A lone tyrosine is the only aromatic residue in this binding site on a phage tail assembly protein from Falsiroseomonas. It sits in a patch of strands, next to a helical stretch rich in alanine, valine and leucine.

The target sequence is: MTITTLKLSAPITAHGDPMTALNLRHATGRDIRECGLPYRLDSEGGIIIDSRAAHRMIAQLAAVPPSSIDQLSGPDWNNAAQAVLTMVAGQQVAAVEAALAEALGSAAGD

The starting design, an 88-residue minibinder, is: DDDDDFLDAFASKKDLLQILFILIQQAAFVIQELKDNGDIKWVIRNFRDILKVLKKLAKHTNDSSLKFDIEYLMKILEKAIKKLEKRQ

Backbone model:
Amino acid sequence: MTITTLKLSAPITAHGDPMTALNLRHATGRDIRECGLPYRLDSEGGIIIDSRAAHRMIAQLAAVPPSSIDQLSGPDWNNAAQAVLTMVAGQQVAAVEAALAEALGSAAGD
Amino acid sequence: DDDDDFLDAFASKKDLLQILFILIQQAAFVIQELKDNGDIKWVIRNFRDILKVLKKLAKHTNDSSLKFDIEYLMKILEKAIKKLEKRQ
């Protein structure tokens, strides 16, 4: 249900079988803790992908070894990394919601 | 030149993600100011400004997951504004 499917431009091998798509489950805070934050801010406030953390997170969410993610084409890797960043953005939006609830007083809502 | 056709240049998902992350950080800053100072009018104004940018982003993204994140933040801020207006 909460799976992002990314069609690959070239197949990869995972668990001894060819794959033509990555199925990324929804990321959790635990995934971020285990893999690391998949982005950094540059000195101008722009977002730089942390490629090591993103790589680990792609592998973990797709349930494949990191060596399988090594096989992705550049564009496929970039698309997967952007999907991971989109999931992290969703988690940060949820954190904003929680902070708002706290700031407005928990008596008003969830 | 072509990368700076800004109003038409929300072409790359990376650019839209960058803007979304900045807006999330701005929202978090405004929430911290609400906690620290309680200036409800300032908070509402800044949430409205963030909403204007989010609305533009939502219209210009083709990625359903990114659009969902954008609209989720919009709903959160809209709800917060309504609650804050009742407290004025």

All structures and binding effects here are computed, so experiments might tell a different story.

The binder's helix 2 runs from the strands around that tyrosine, target Tyr39, along the target's helical stretch. Binder helix 4 lies against the same stretch, and helix 3 contributes Phe47. Each variant adds mutations to the best binder so far, the incumbent.

The first variant pairs Ile24Ser with Phe47Val. Binder Ile24 rests against target Ala89, Gln92 and Val93, and binder Phe47 against target Leu100. Should the binder carry both mutations, its predicted affinity will fall sharply. No reliable bound structure emerges, probably because shrinking two hydrophobic side chains removes too much packing.

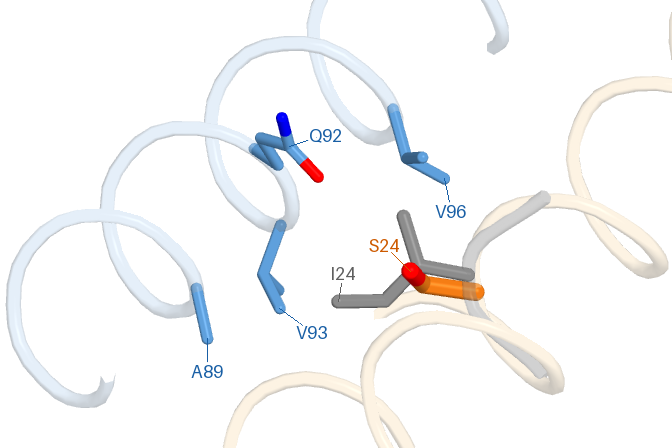
Ile24Ser is overlaid on the earlier design's pose near target Ala89, Gln92, Val93 and Val96, with the old side chain gray, the new one orange and target residues blue. In every panel, a dashed line is a polar contact in that particular model; the description keeps to bonds found in a majority of the models.

Lys83Asn shortens a helix 4 residue that lies against target Leu104. This variant should bind less tightly than the incumbent, according to the prediction. Asparagine only grazes the leucine, suggesting that lysine's long hydrocarbon stem provides useful packing.

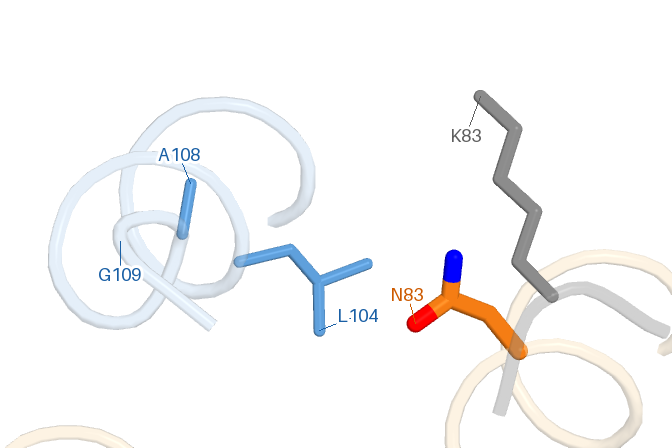
Lys83Asn appears beside target Leu104, Ala108 and Gly109.

Consider Lys13Arg with Ala80Val, at positions that touch target Gln82 and Leu100, respectively. Relative to the incumbent, computed affinity is greatly lowered. The binder cannot be placed with confidence. Valine may crowd a space suited to alanine, but its effect cannot be separated from arginine's.

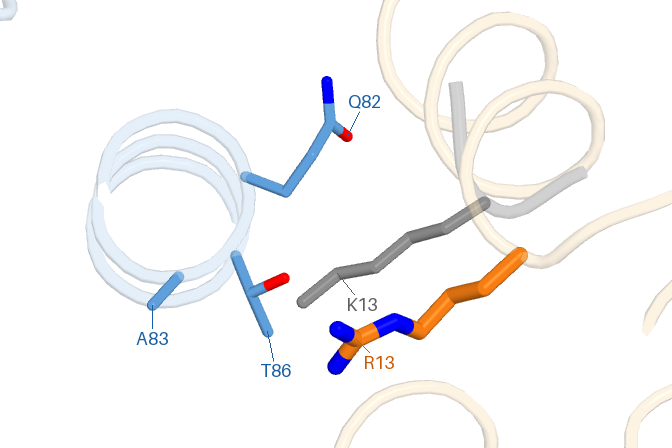
Lys13Arg is drawn with target Gln82, Ala83 and Thr86.

Ser65His, Ala80Met and Lys83Trp all enlarge helix 4 residues. The serine skims target Thr86, while the alanine and lysine meet target Leu100 and Leu104. Here is a binder predicted to underperform the incumbent by a wide margin. It has no dependable pose, perhaps because the added bulk keeps the helix from seating.

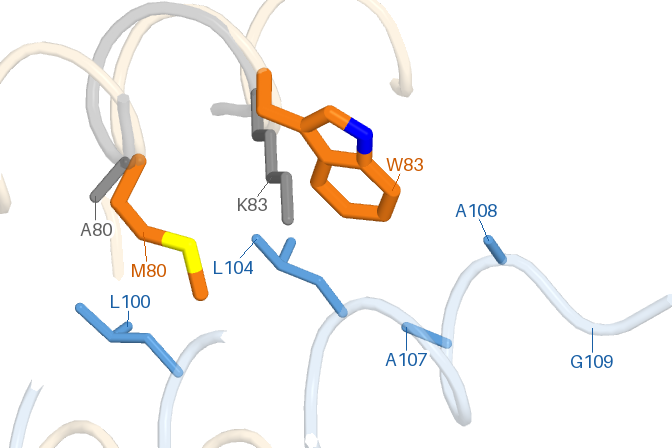
Lys83Trp and Ala80Met appear near target Leu100 and Leu104.

Lys13Tyr and Gln25Asn change residues that contact target Gln82 and Leu41, respectively. What the pair produces is essentially unaltered predicted binding, and the incumbent stays. The tyrosine keeps the Gln82 contact and hydrogen-bonds to target Thr86, but the asparagine hardly reaches Leu41, and binder Leu17 loses target Gln82 and Thr86. Gains and losses may cancel.

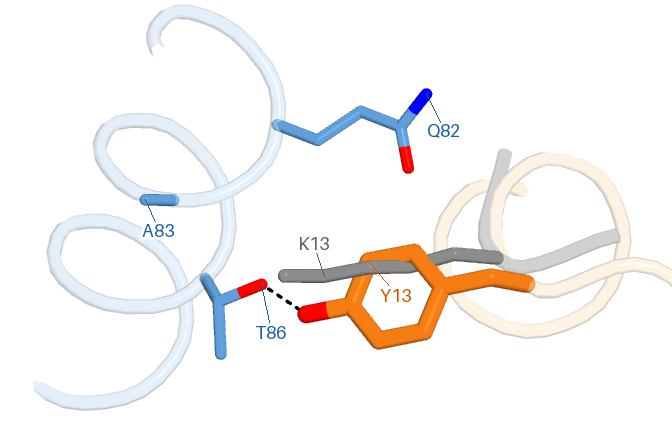
Lys13Tyr is shown with target Gln82, Ala83 and Thr86.

Next come Ala27Asn and Tyr72Leu. Binder Ala27 just brushes target Val96, while binder Tyr72 covers target Val93, Ala94 and Glu97, hydrogen-bonding to the last. Should the binder carry these mutations, its modelled affinity will drop steeply. Without a trustworthy complex, either a buried polar amide or the lost tyrosine contacts could be responsible.

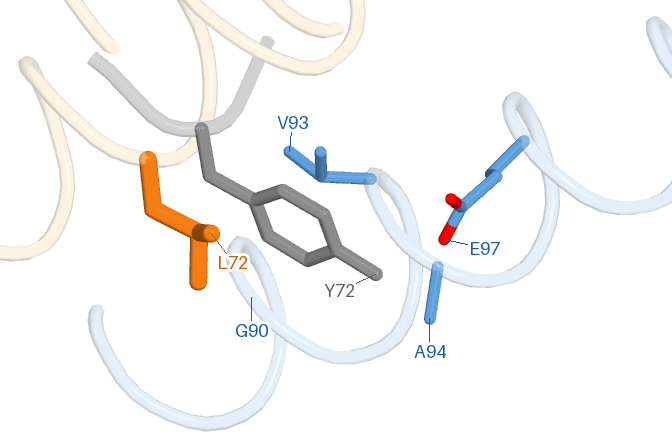
Tyr72Leu is overlaid on the earlier design's pose beside target Gly90, Val93, Ala94 and Glu97.

Phe47His exchanges the ring that leans on target Leu100. This variant is expected to bind less tightly than the incumbent. Its placement is uncertain, but a smaller, more polar ring is plausibly a poorer partner for leucine, in keeping with the earlier variant containing valine here.

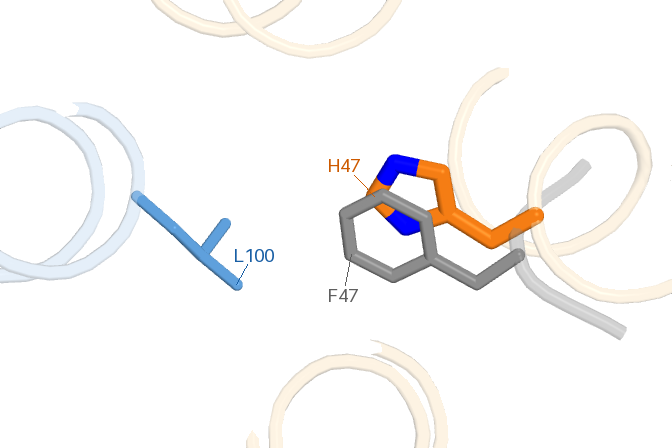
Phe47His appears with target Leu100.

Consider Lys14Arg with Leu17Val. The lysine has only a glancing contact with target Gln82, whereas the leucine nestles among target Gln82, Leu85 and Thr86. Predicted affinity is far lower than the incumbent's, and no convincing pose is found. Valine is shorter than leucine and less comfortable in a helix, making it the likelier cause, though neither mutation is tested alone.

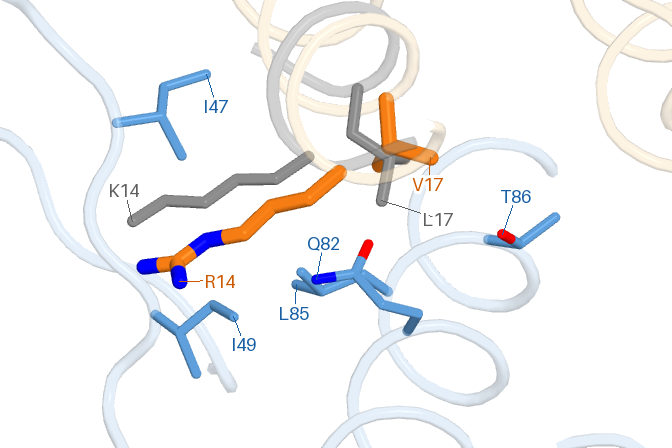
Leu17Val and Lys14Arg are drawn with target Ile47, Ile49, Gln82, Leu85 and Thr86.

Phe21Ile, Gln25Leu and Arg87Phe arrive together. Binder Phe21 spans target Tyr39, Ile47, Val88 and Ala89, the glutamine meets target Leu41, and the arginine lies against target Leu104 and hydrogen-bonds to its backbone. This binder falls far short of the incumbent in computed binding. Its contacts cannot be read reliably, but losing a ring that bridges the target's strands and helix could be costly.

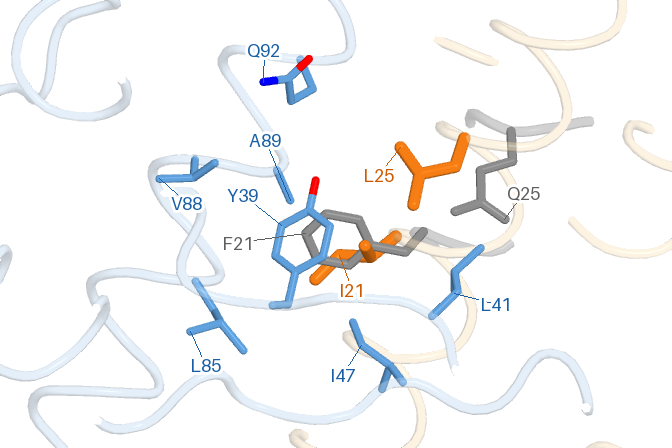
Phe21Ile and Gln25Leu appear among target Tyr39, Leu41, Ile47, Val88 and Ala89.

Ile22Lys and Leu34Tyr alter two lightly engaged helix 2 residues, the first near target Gly45 and the second near target Ala103 and Leu104. What they produce is much tighter predicted binding, and this variant becomes the incumbent. The tyrosine now packs against both Ala103 and Leu104, the lysine only skirts target Glu44 and Gly45, and binder Asp69 gains a hydrogen bond to the backbone of target Gly90. The larger ring probably covers surface that leucine could scarcely reach, and the positive charge may suit the nearby glutamate, but neither mutation can claim the gain alone.

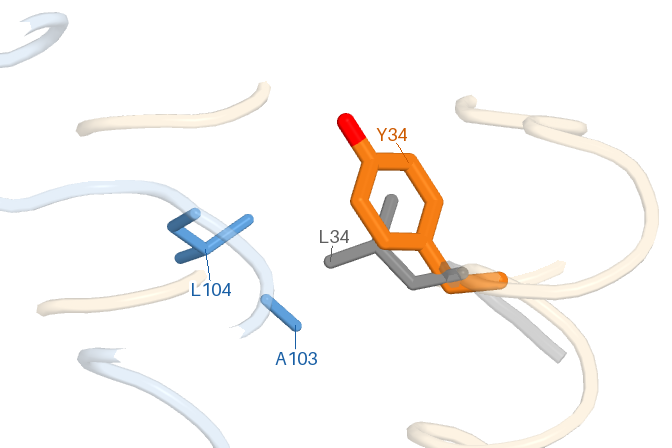
Leu34Tyr is shown beside target Ala103 and Leu104.

Ala27Met lengthens the small side chain that brushes target Val96. Should the binder carry it, predicted affinity will fall a long way. Methionine does settle against Val96, and binder Asp69 picks up target Val93. However, binder Ile24 loses target Ala89 and Val93, and binder Tyr72 loses target Ala94. The extra bulk seems to wedge neighboring surfaces apart, which could also apply to the earlier asparagine.

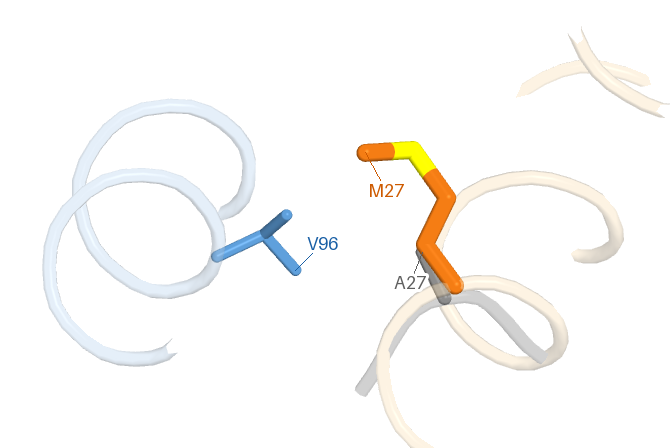
Ala27Met is drawn with target Val96.

The next variant combines Gln25His, Asp69Val and Tyr72Glu. The glutamine touches target Leu41, the aspartate bonds to the backbone of target Gly90, and the tyrosine engages target Val93, Ala94 and Glu97. By prediction, it should bind more tightly than the incumbent, so all three mutations carry forward.

Histidine hydrogen-bonds to target Tyr39 while packing against it and Leu41, valine sits on target Ala89 and Gly90, and binder Lys14 reaches target Ile49. Glutamate retains only a faint contact with Val93. A polar ring beside tyrosine and a compact hydrophobe over small residues may outweigh that lost packing.

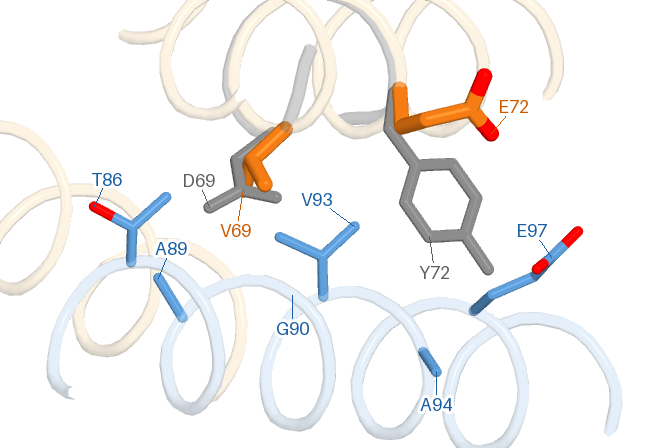
Asp69Val and Tyr72Glu appear with target Ala89, Gly90, Val93, Ala94 and Glu97.

Consider Leu84Ile, at a position resting on target Leu104. Modelled affinity is neither appreciably raised nor lowered, and the incumbent remains. Isoleucine keeps the contact, although binder Lys14 slips off target Ile49. Either hydrophobic shape appears to serve.

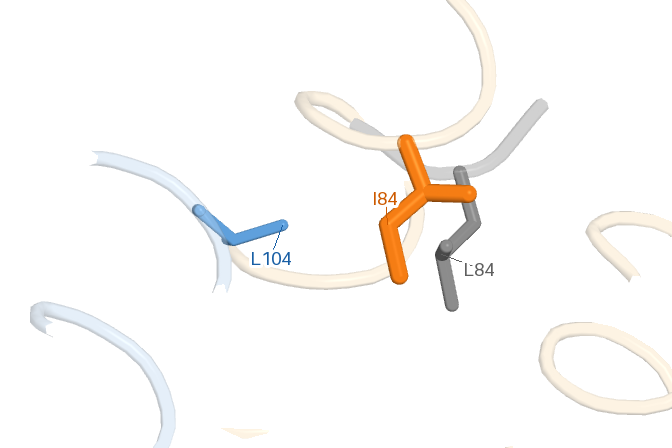
Leu84Ile is shown next to target Leu104.

Leu77Tyr replaces a helix 4 residue that scarcely reaches target Leu100. Here is a binder that underperforms the incumbent in predicted binding. The ring makes fuller contact with Leu100, but binder Lys14 and Leu17 lose target Ile49 and Thr86, respectively. Accommodating tyrosine may shift the binder at the expense of distant contacts.

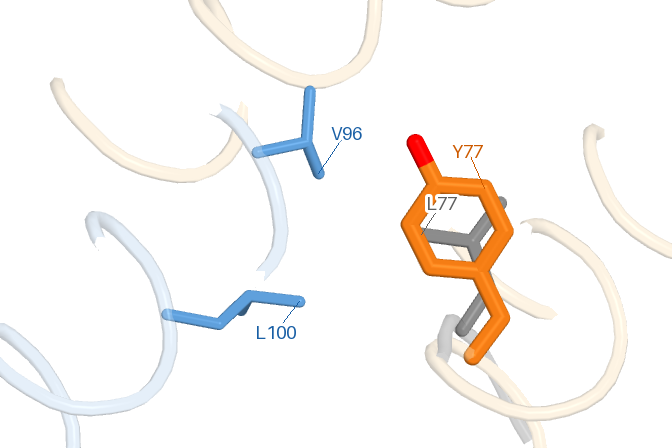
Leu77Tyr appears beside target Val96 and Leu100.

Lys13Tyr, Leu17Gln and Lys22His all fall on helix 2. Binder Lys13 touches target Gln82, the leucine meets target Gln82, Leu85 and Thr86, and binder Lys22 lies against target Gly45. What the trio produces is weaker computed binding.

Yet every new side chain makes a hydrogen bond: tyrosine to target Thr86, glutamine to Thr86 and the Gln82 backbone, and histidine to the Gly45 backbone. Meanwhile, binder Phe21 loses target Val88. Polar groups must shed water to enter an interface, and these bonds may not repay that cost.

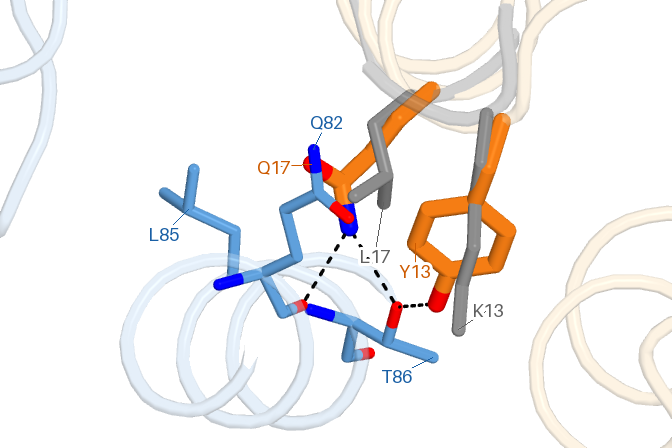
Leu17Gln and Lys13Tyr are drawn with target Gln82, Leu85 and Thr86.

Arg87Met replaces the residue that both touches target Leu104 and bonds to its backbone. Should the binder carry it, predicted affinity will hold roughly steady, so arginine stays. Methionine gives up the bond and most of the contact, suggesting that this edge interaction contributes little.

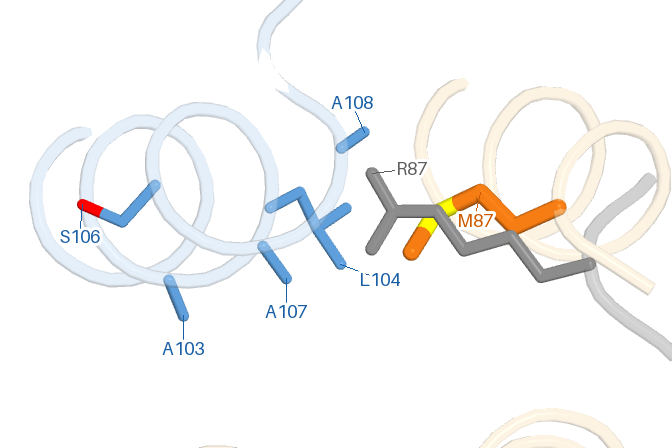
Arg87Met appears near target Ala103, Leu104 and Ser106.

Ile31Phe, Tyr34Met and Lys35Asn come as a cluster. The isoleucine covers target Ala99 and Leu100, the tyrosine covers target Ala103 and Leu104, and the lysine touches Ala103 and forms a salt bridge with target Glu102. This variant is expected to bind less tightly than the incumbent. Phenylalanine gains Ala103, but methionine keeps only Leu104, the salt bridge disappears, and binder Ala80 parts from target Leu100. Any of those losses could contribute.

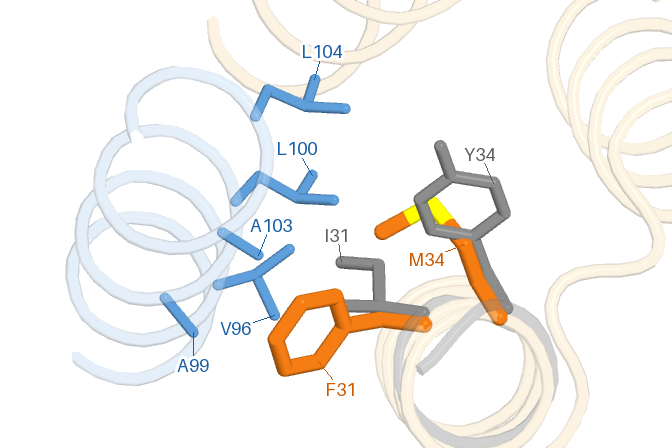
Ile31Phe and Tyr34Met are shown with target Ala99, Leu100, Ala103 and Leu104.

Consider Gln18Ile, where the incumbent's glutamine lies against target Ile47 and hydrogen-bonds to its backbone. Predicted affinity is raised, and the mutation is kept. Isoleucine retains the packing without the bond, binder Lys22 joins it on target Ile47, and binder Lys14 leaves target Ile49. This nonpolar spot on the strand apparently prefers a hydrophobic partner to a polar one.

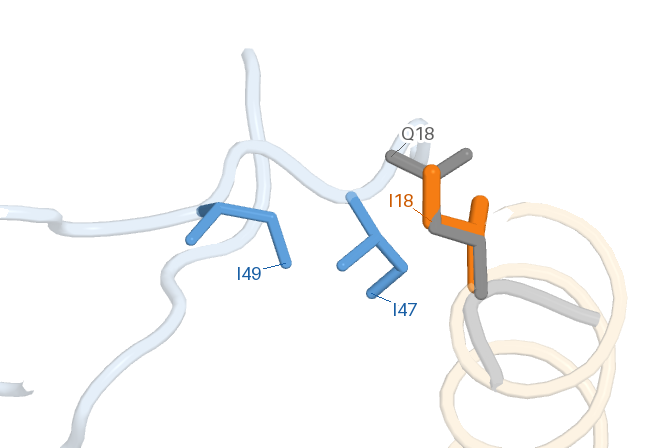
Gln18Ile appears beside target Ile47 and Ile49.

Leu17Thr, His25Leu and Ala80Phe are spread across the interface. The leucine contacts target Gln82, Leu85 and Thr86, the histidine target Tyr39 and Leu41, and the alanine target Leu100. This binder trails the incumbent badly in modelled binding. Threonine keeps only Leu85, and the new leucine only Leu41. Phenylalanine reaches target Leu104 as well as Leu100, but binder Tyr34 and Leu84 both lose Leu104, possibly displaced by the ring.

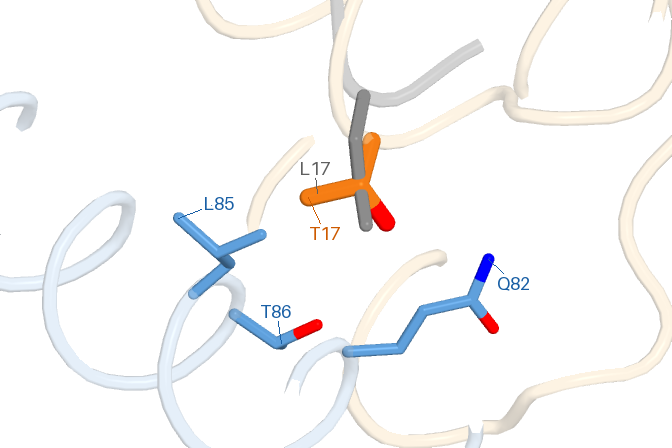
Leu17Thr is drawn with target Gln82, Leu85 and Thr86.

The best design overall carries Gln18Ile, Ile22Lys, Gln25His, Leu34Tyr, Asp69Val and Tyr72Glu. It is predicted to bind far better than the starting design, with a confidently modelled interface.

Its sequence is: DDDDDFLDAFASKKDLLIILFKLIHQAAFVIQEYKDNGDIKWVIRNFRDILKVLKKLAKHTNDSSLKFVIEELMKILEKAIKKLEKRQ

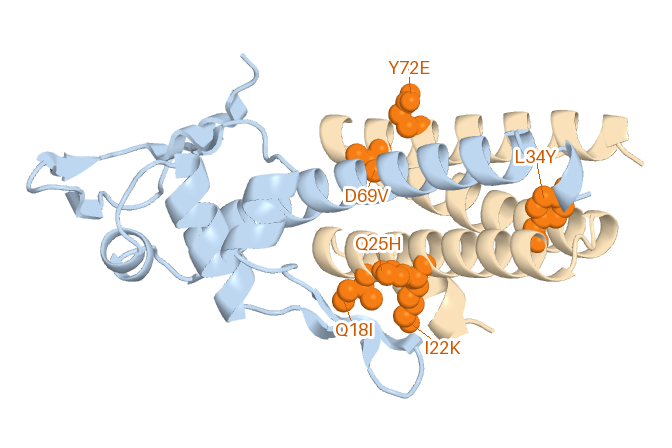
The whole final complex shows the target in pale blue and the binder in pale orange, with side chains that differ from the start as orange spheres.

What the predictions favor against this target is a long, closely fitted hydrophobic face. At one end, binder Leu17 meets target Leu85, binder Ile18 covers target Ile47, and the aromatic binder Phe21 bridges strands and helix. In the middle, binder Ile24, Val69 and Leu73 supply aliphatic packing from target Ala89 to Val93. Farther along, binder Ile31 and Phe47 meet target Leu100, while target Leu104 takes the long stem of binder Lys83 and either leucine or isoleucine at position 84.

The favored design also has a hydrogen-bonding histidine at position 25 facing target Tyr39, a tyrosine at 34 over target Ala103 and Leu104, and lysines at 22 and 35 near target glutamates, although the evidence for each comes from combined mutations.

The predictions argue for keeping binder Ala27 small and avoiding tyrosine at position 77. Less directly, they discourage enlarging binder Ala80 or putting shorter or polar residues at positions 17 and 24. Above all, they disfavor a new contact or hydrogen bond that comes at the expense of the hydrophobic packing around it.